# Shaping a nanobody against a PqqD family protein

The surface this nanobody covers combines an exposed β-strand with a largely hydrophobic patch among neighbouring helices. It belongs to the target, a PqqD family protein from Anaerovibrio, and the sequence shown may be one domain of that protein.

Target sequence: MLKPKNIFDLAYARNPAISWRQDEEGLVELTVENKGFFNRLVQKVFNRPAISYIKLDAIGSLVWLQLGQKDDVLSISEAVKEKFGQEAEPLLQRLGQFFNIMEQHQLIIRK

Starting nanobody: QVQLVESGGGSVQPGESLRLSCQASGRISDLDAVAWYRQAPGKQRELVARITSRGAIIYGDSAWGRFTISRDNTRNTVYLQMTSLNVEDTAVYYCNGELPLGRPFIGKILYWGRGTQVTVSS

The predicted pose of the binder on its target:
Amino acid sequence: MLKPKNIFDLAYARNPAISWRQDEEGLVELTVENKGFFNRLVQKVFNRPAISYIKLDAIGSLVWLQLGQKDDVLSISEAVKEKFGQEAEPLLQRLGQFFNIMEQHQLIIRK
Amino acid sequence: QVQLVESGGGSVQPGESLRLSCQASGRISDLDAVAWYRQAPGKQRELVARITSRGAIIYGDSAWGRFTISRDNTRNTVYLQMTSLNVEDTAVYYCNGELPLGRPFIGKILYWGRGTQVTVSS
Repeated sequence: MLKPKNIFDLAYARNPAISWRQDEEGLVELTVENKGFFNRLVQKVFNRPAISYIKLDAIGSLVWLQLGQKDDVLSISEAVKEKFGQEAEPLLQRLGQFFNIMEQHQLIIRK
Repeated sequence: QVQLVESGGGSVQPGESLRLSCQASGRISDLDAVAWYRQAPGKQRELVARITSRGAIIYGDSAWGRFTISRDNTRNTVYLQMTSLNVEDTAVYYCNGELPLGRPFIGKILYWGRGTQVTVSS
């Protein structure tokens, strides 16, 4: 059985080595050098370039931008819920999966 | 190394036409969408046209009525036919490919070409 409160006790920061920008619609695009374990995600579906560009959706973009101002998952979840409401549900599960993927691929760093 | 390669740029006079090509080194039908963007000096990159794998097309405001995007899956190529060109169309034109990931909040992987210069001058 998972410990449901563990995610809200966690804090993260952007990995400063990751370059990023907002596109013309305000969505976040990450620039990632293909190294080690990230190569496995990309290579399963298309040829691997030396650099990958990852475009987050609207909710993911908000989370990334919030990490510039706050680091605790609870505060970020409140911001997501405020802006997206039901569109983000099931928020705890989806946010947890997002942070796990981002951390595993070293896009964010656990504090 | 390079996944999308643009060609067909050049210098033309106002009112003339150009056809840009974007050729993929991988299978272009695996991409969810292919699009043309452009960036003039000092401006933000803007969408010109996007075509999805199912054939749905969206044009940016600057392209409406003058440009046509099309895709040939057998040649792994997407084209941008540009007509009635004017000086404001001068820019580097970039090909962009989108590959969906199907993960929470992570939408897609983007592939960008190096760009091809289009210059419209009298």

Numbering runs sequentially along each chain, without an antibody numbering scheme. At the start, the binder's CDR3 loop runs along the target's strand from Tyr53 to Lys55 and reaches the helices around Phe98. All structures and outcomes here are computed predictions that no experiment has tested.

Each design mutates the running best, initially the starting nanobody, and is compared with it. Mutations are always in the binder.

## Design 1: F105I and K108E

Problem: In CDR3, Phe105 lies against the target's Ile59, Gly60, Arg94, Leu95 and Phe98, and its backbone hydrogen-bonds to Asp57. Lys108 touches the target's Lys55 and pairs with its backbone. What do F105I and K108E do?

Solution: Predicted affinity falls sharply, and no reliable pose emerges. Isoleucine may fill the helical patch less well than a flat ring, but the two effects cannot be separated.

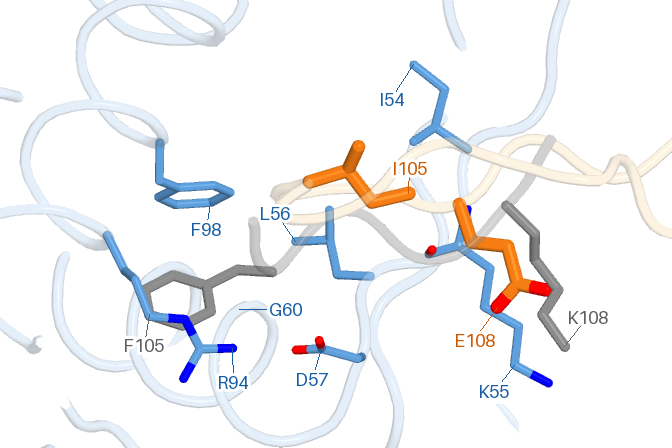
F105I and K108E, overlaid on the earlier pose near the target's Lys55 and Phe98, with old side chains gray, new ones orange and target residues blue. In every panel, a dashed line is a polar contact in that particular model; the discussion ignores those that don't recur across predictions.

## Design 2: L99V and Y111V

Problem: Neither Leu99 nor Tyr111, both in CDR3, touches the target consistently. How do L99V and Y111V fare?

Solution: Predicted affinity is about the same, so the starting nanobody stays. Neither valine finds a lasting contact, which may explain the tolerance. The pose shifts, bringing the binder's Ile106 against the target's Ile101 and parting framework Arg45 from the target's like-charged Arg21.

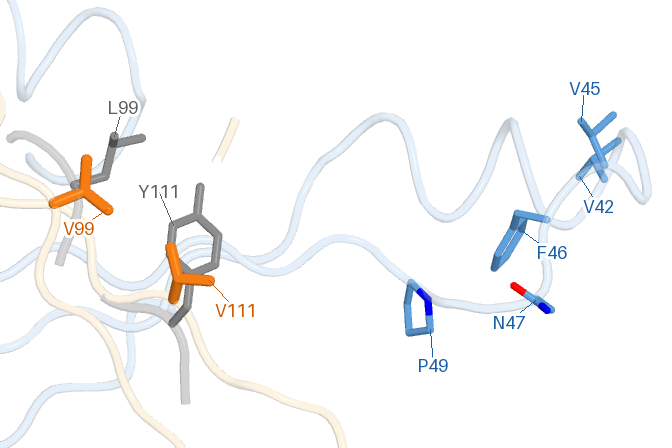
L99V and Y111V, shown with the target's Val42, Phe46 and Pro49.

## Design 3: P104V and K108E

Problem: Pro104 in CDR3 rests on the target's helical Arg94 and Gln97, while Lys108 meets its Lys55. What follows from P104V with K108E?

Solution: Predicted binding is much weaker, with no dependable pose. Proline may hold the loop's turn in shape. However, K108E also appears in Design 1 and could contribute to both losses.

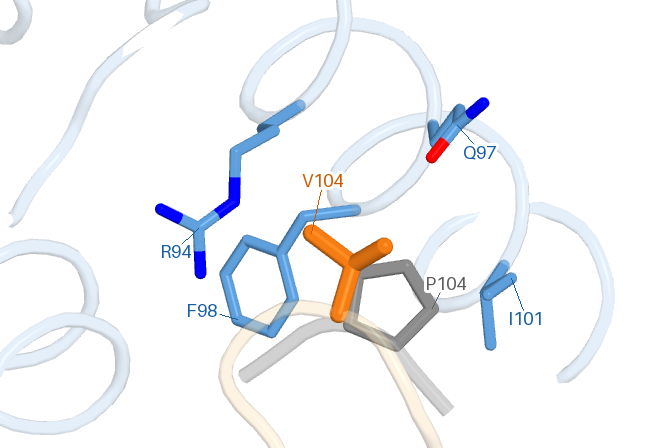
P104V beside the target's Arg94, Gln97 and Phe98.

## Design 4: L110K

Problem: Leu110 in CDR3 lies on the target's Tyr53, and their backbones are hydrogen-bonded. What does L110K do?

Solution: The mutation is expected to reduce affinity, and the binder's placement becomes uncertain. Lysine probably covers the ring less snugly than leucine and brings a positive charge near the target's Lys55.

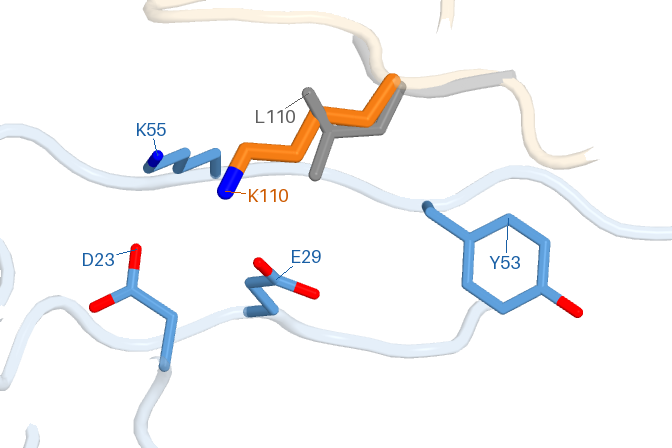
L110K, overlaid on the earlier pose near the target's Glu29, Tyr53 and Lys55.

## Design 5: I106T

Problem: Ile106 in CDR3 nestles against the target's Leu56 and Phe98. How does I106T affect the complex?

Solution: Predicted affinity is far lower, and no convincing pose remains. Threonine keeps the branched shape but is smaller and polar, so it likely covers less of this oily patch and offers a hydroxyl with no partner.

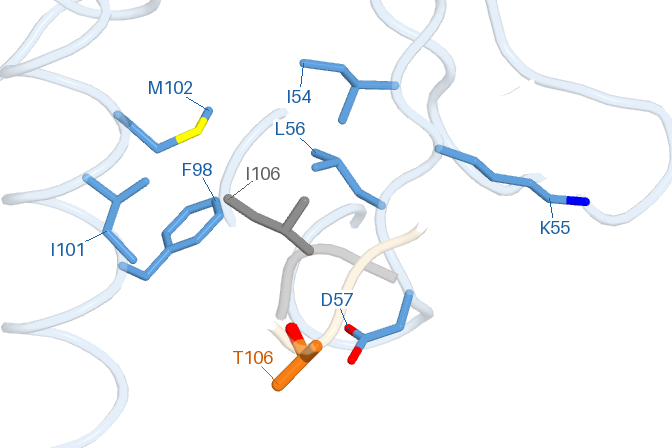
I106T, overlaid on the earlier pose near the target's Leu56, Phe98 and Ile101.

## Design 6: G107V and Y111N

Problem: Gly107 in CDR3 hydrogen-bonds to the target's Lys55, backbone to backbone, while Tyr111 has no regular partner. What comes of G107V and Y111N?

Solution: The pair is predicted to impair binding and yields no trustworthy pose. Glycine may allow a backbone shape that valine resists, though Asn111 could also be responsible.

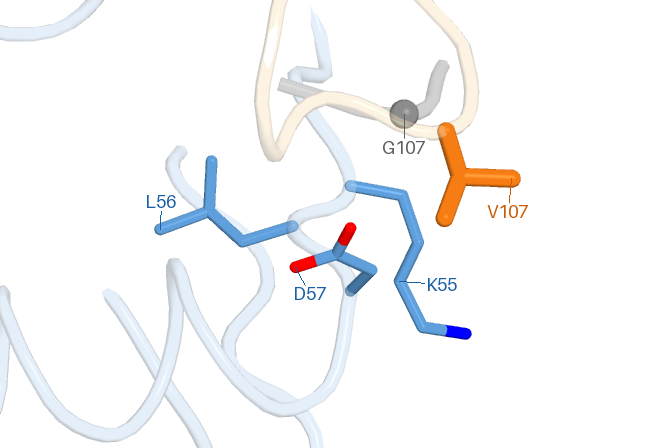
G107V next to the target's Lys55, Leu56 and Asp57.

## Design 7: L110I and Y111I

Problem: Leu110 meets the target's Tyr53 through both side chain and backbone, and Tyr111 makes no stable contact. What happens with L110I and Y111I?

Solution: Predicted affinity falls, and the pose is unresolved. Since position 111 accepts the similar valine in Design 2, suspicion leans toward Ile110, whose branch near the backbone may fit Tyr53 poorly.

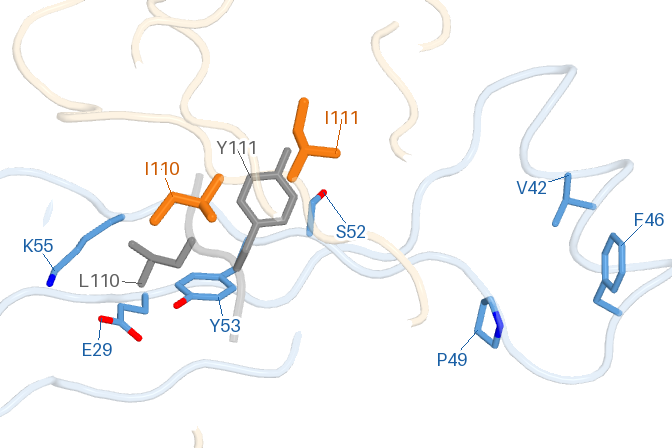
L110I and Y111I with the target's Pro49, Tyr53 and Lys55.

## Design 8: R103L and I106L

Problem: Arg103 in CDR3 leans on the target's Ile101, and Ile106 on its Leu56 and Phe98. What is the effect of R103L with I106L?

Solution: Predicted binding is stronger, and this design becomes the running best. In a shifted pose, Leu103 keeps the Ile101 contact, while Leu106 touches Phe98 and Ile101. The binder's Lys108 stops resting against Lys55. Leucine plausibly suits the nonpolar Ile101 better than arginine does, although the two mutations are not separated here.

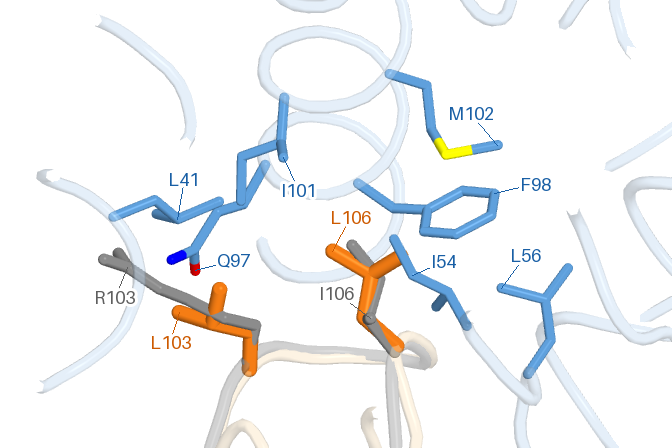
R103L and I106L among the target's Leu56, Phe98 and Ile101.

## Design 9: L99W and F105Y

Problem: Leu99 now grazes the target's Val42, and Phe105 occupies the patch around its Gly60, Leu95 and Phe98. How do L99W and F105Y fare?

Solution: Predicted affinity is lower. The pose moves, and Trp99 finds no consistent partner. Tyr105 retains the phenylalanine's contacts and adds a hydrogen bond to the backbone of the target's Ala88. The contacts alone do not explain the loss; burying a hydroxyl or accommodating tryptophan might be costly.

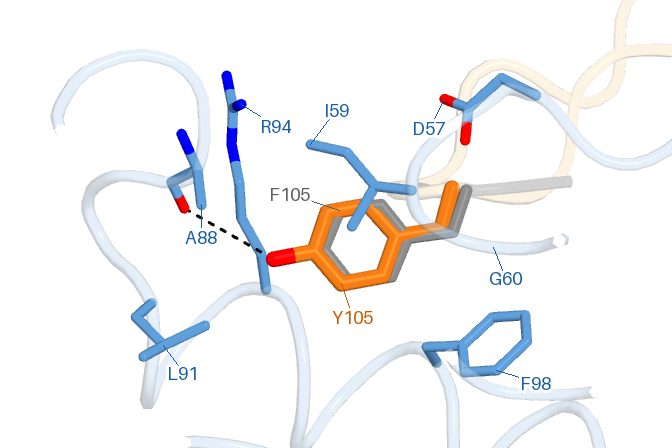
F105Y near the target's Gly60, Ala88, Arg94 and Phe98.

## Design 10: K108A

Problem: Lys108 now holds the target's Lys55 only through a backbone hydrogen bond. What does K108A change?

Solution: Predicted affinity rises, and Ala108 is carried forward. The backbone bond persists, and the target's loop residue Glu24 gains partners: framework Tyr37 touches and hydrogen-bonds to it, while Arg50 in CDR2 forms a salt bridge. Removing a long, positive side chain beside Lys55 may let the nanobody's body settle closer.

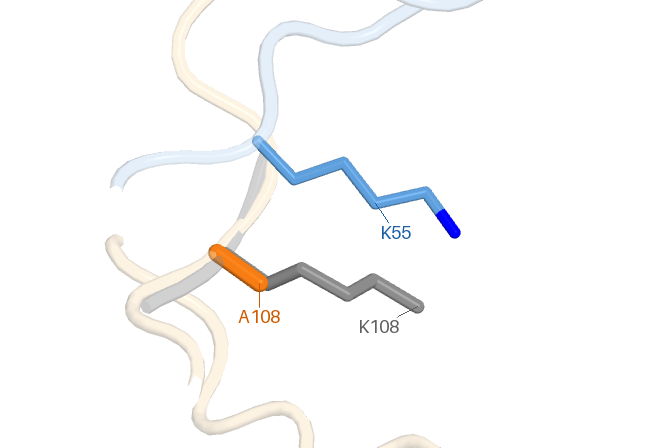
K108A beside the target's Lys55.

## Design 11: L106F and I109E

Problem: Leu106 contacts the target's Phe98 and Ile101, and Ile109 in CDR3 lies on its Ile54. What results from L106F and I109E?

Solution: Together they are expected to enhance affinity, giving a new running best. Phe106 spans the target's Ile54, Leu56, Phe98, Ile101 and Met102, while Glu109 still lies on Ile54. Fuller filling of the hydrophobic hollow between strand and helix is a likely reason, but neither mutation is tried alone.

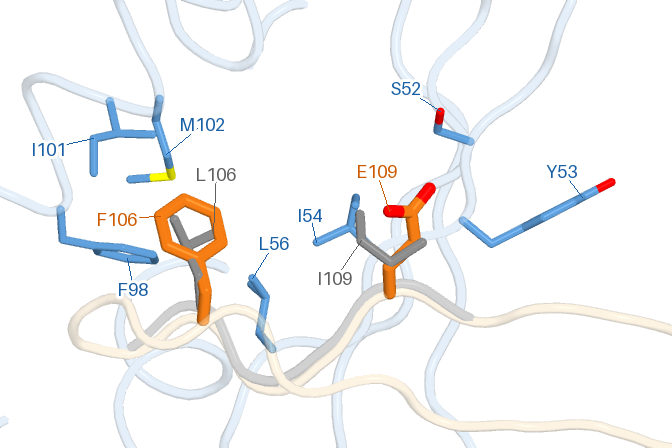
L106F and I109E with the target's Ile54, Leu56, Phe98 and Met102.

## Design 12: A108I

Problem: Ala108 pairs with the backbone of the target's Lys55. How does A108I compare?

Solution: Predicted binding weakens. Ile108 keeps the pairing and presses against Lys55, and the binder's Glu109 gains a hydrogen bond to the target's Ser52. Yet the binder's Tyr37, Leu47 and Arg50 lose their interactions with Glu24. As with lysine here, bulk seems to keep the nanobody's body away from that loop.

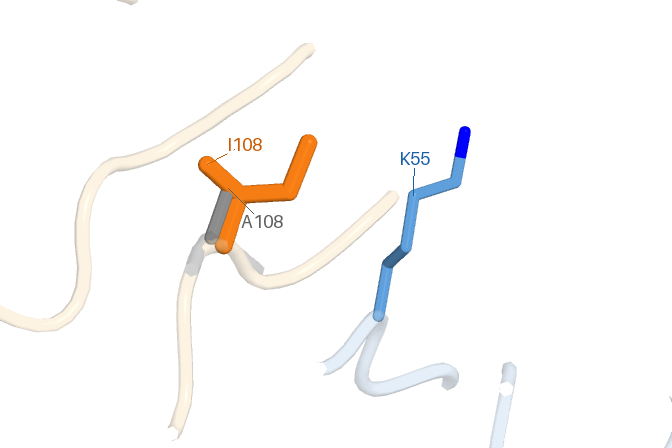
A108I next to the target's Lys55.

## Design 13: L103R

Problem: Leu103 sits on the target's Ile101. What happens when L103R restores the starting residue?

Solution: Predicted affinity drops steeply, leaving no credible pose. The starting nanobody accommodates arginine, but the remodelled loop appears to depend on a nonpolar contact here. This supports a role for R103L in Design 8.

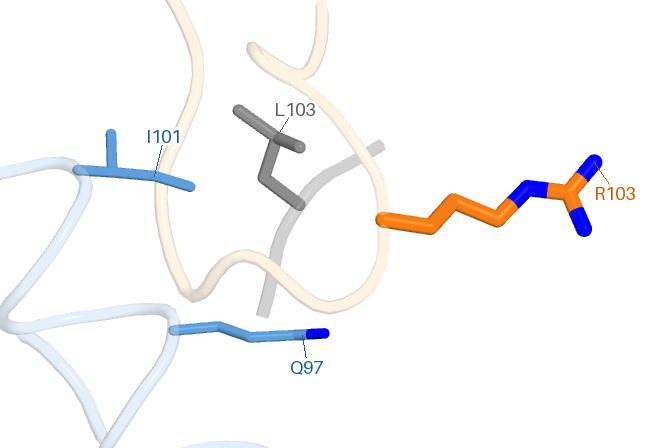
L103R near the target's Gln97 and Ile101.

## Design 14: L110Y

Problem: Leu110 now fits among the target's Glu29, Tyr53 and Lys55, pairing with the Tyr53 backbone. What does L110Y do?

Solution: It is predicted to impair binding greatly. Tyr110 keeps the backbone bond and touches and hydrogen-bonds to Lys55, but no longer lies against Glu29 or Tyr53. The pose shifts, Glu109 bonds to the target's Ser52, and the hold of Tyr37, Leu47 and Arg50 on its Glu24 disappears. The ring is probably too large for leucine's niche.

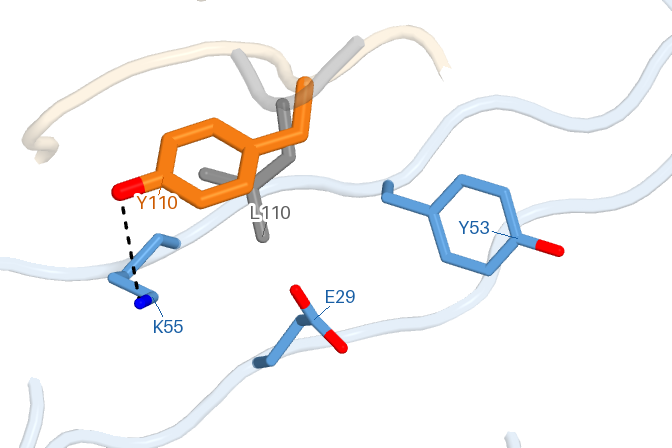
L110Y among the target's Glu29, Tyr53 and Lys55.

## Design 15: P104N

Problem: Pro104 rests against the target's Arg94 and Gln97. What follows from P104N?

Solution: Predicted affinity is much lower. Asn104 keeps both contacts and adds a hydrogen bond to Gln97, and Phe105 reaches the target's Ile54. However, the pose changes and the interactions with its Glu24 are lost. Proline's rigidity may help orient the whole binder, which would also fit Design 3.

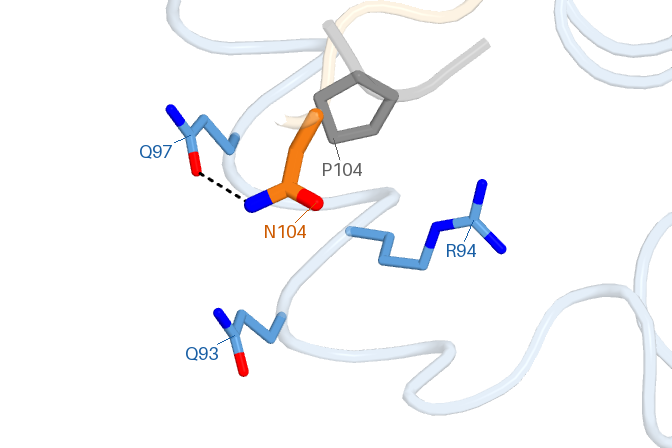
P104N beside the target's Gln93, Arg94 and Gln97.

## Design 16: R50N and G107H

Problem: Arg50 in CDR2 forms salt bridges with the target's Glu24 and Glu25, while lying near its like-charged Lys55. Gly107 bonds to the Lys55 backbone. How do R50N and G107H fare?

Solution: Predicted binding is weaker. Asn50 has no lasting contact, while His107 keeps the backbone bond and touches Lys55, Leu56 and Asp57. As the pose shifts, Glu109 bonds to the target's Ser52, but Tyr37 and Leu47 leave Glu24, and the binder's Glu98 no longer lies against Lys55. Lost charge pairing, crowding at position 107, or both could be the cause.

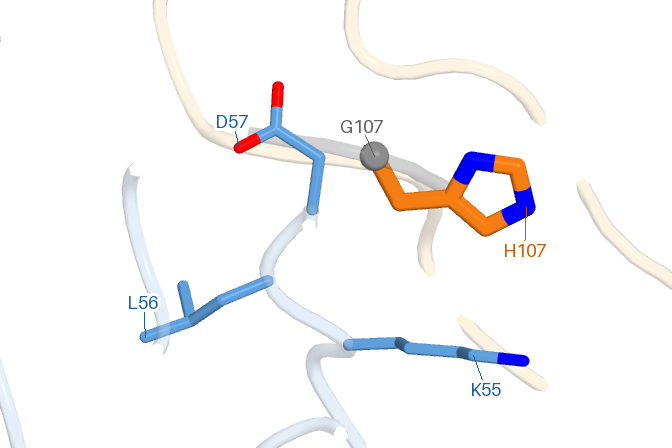
G107H alongside the target's Lys55, Leu56 and Asp57.

## Design 17: E109I and L110Y

Problem: Glu109 lies on the target's Ile54, and Leu110 among its Glu29, Tyr53 and Lys55. What comes of E109I with L110Y?

Solution: Predicted affinity falls a long way, and no reliable pose is found. L110Y alone causes a large predicted loss in Design 14, so this result says little about position 109, beyond isoleucine failing to rescue the tyrosine.

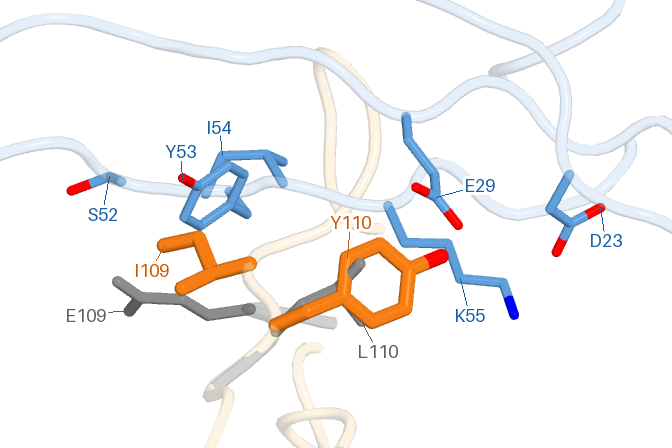
E109I and L110Y, overlaid on the earlier pose near the target's Glu29, Tyr53, Ile54 and Lys55.

## The overall best

Design 11 is the overall best, differing from the start by R103L, I106F, K108A and I109E. Its predicted affinity is far higher than the starting nanobody's, though its modelled interface carries only moderate confidence.

Final nanobody: QVQLVESGGGSVQPGESLRLSCQASGRISDLDAVAWYRQAPGKQRELVARITSRGAIIYGDSAWGRFTISRDNTRNTVYLQMTSLNVEDTAVYYCNGELPLGLPFFGAELYWGRGTQVTVSS

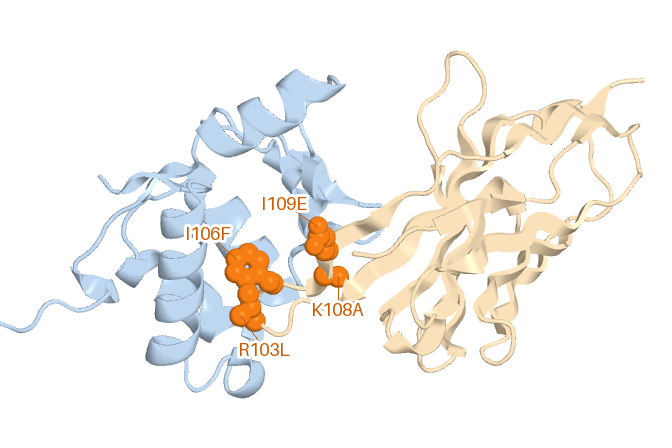
The final complex, with the target pale blue, the binder pale orange and side chains that differ from the start as orange spheres.

## What this target wants from a binder

At the target's helices, the predictions favor a firm, hydrophobic CDR3 tip: leucine at binder position 103, proline at 104 and phenylalanine at both 105 and 106. The evidence for the two rings comes from paired mutations.

Along the target's strand, they favor backbone pairing supported by glycine at 107, a small residue at 108 and leucine at 110. Glutamate is accommodated at 109, though its own contribution is unknown, and positions 99 and 111 accept valine. Beyond CDR3, the favored pose sets the binder's Tyr37, Leu47 and Arg50 against the target's acidic loop at Glu24.

The predictions argue against arginine at 103, a small polar residue at 106, replacing Pro104, and added bulk at 108 or 110. They also give no reason to chase an extra hydrogen bond if it comes at the cost of the hold on Glu24.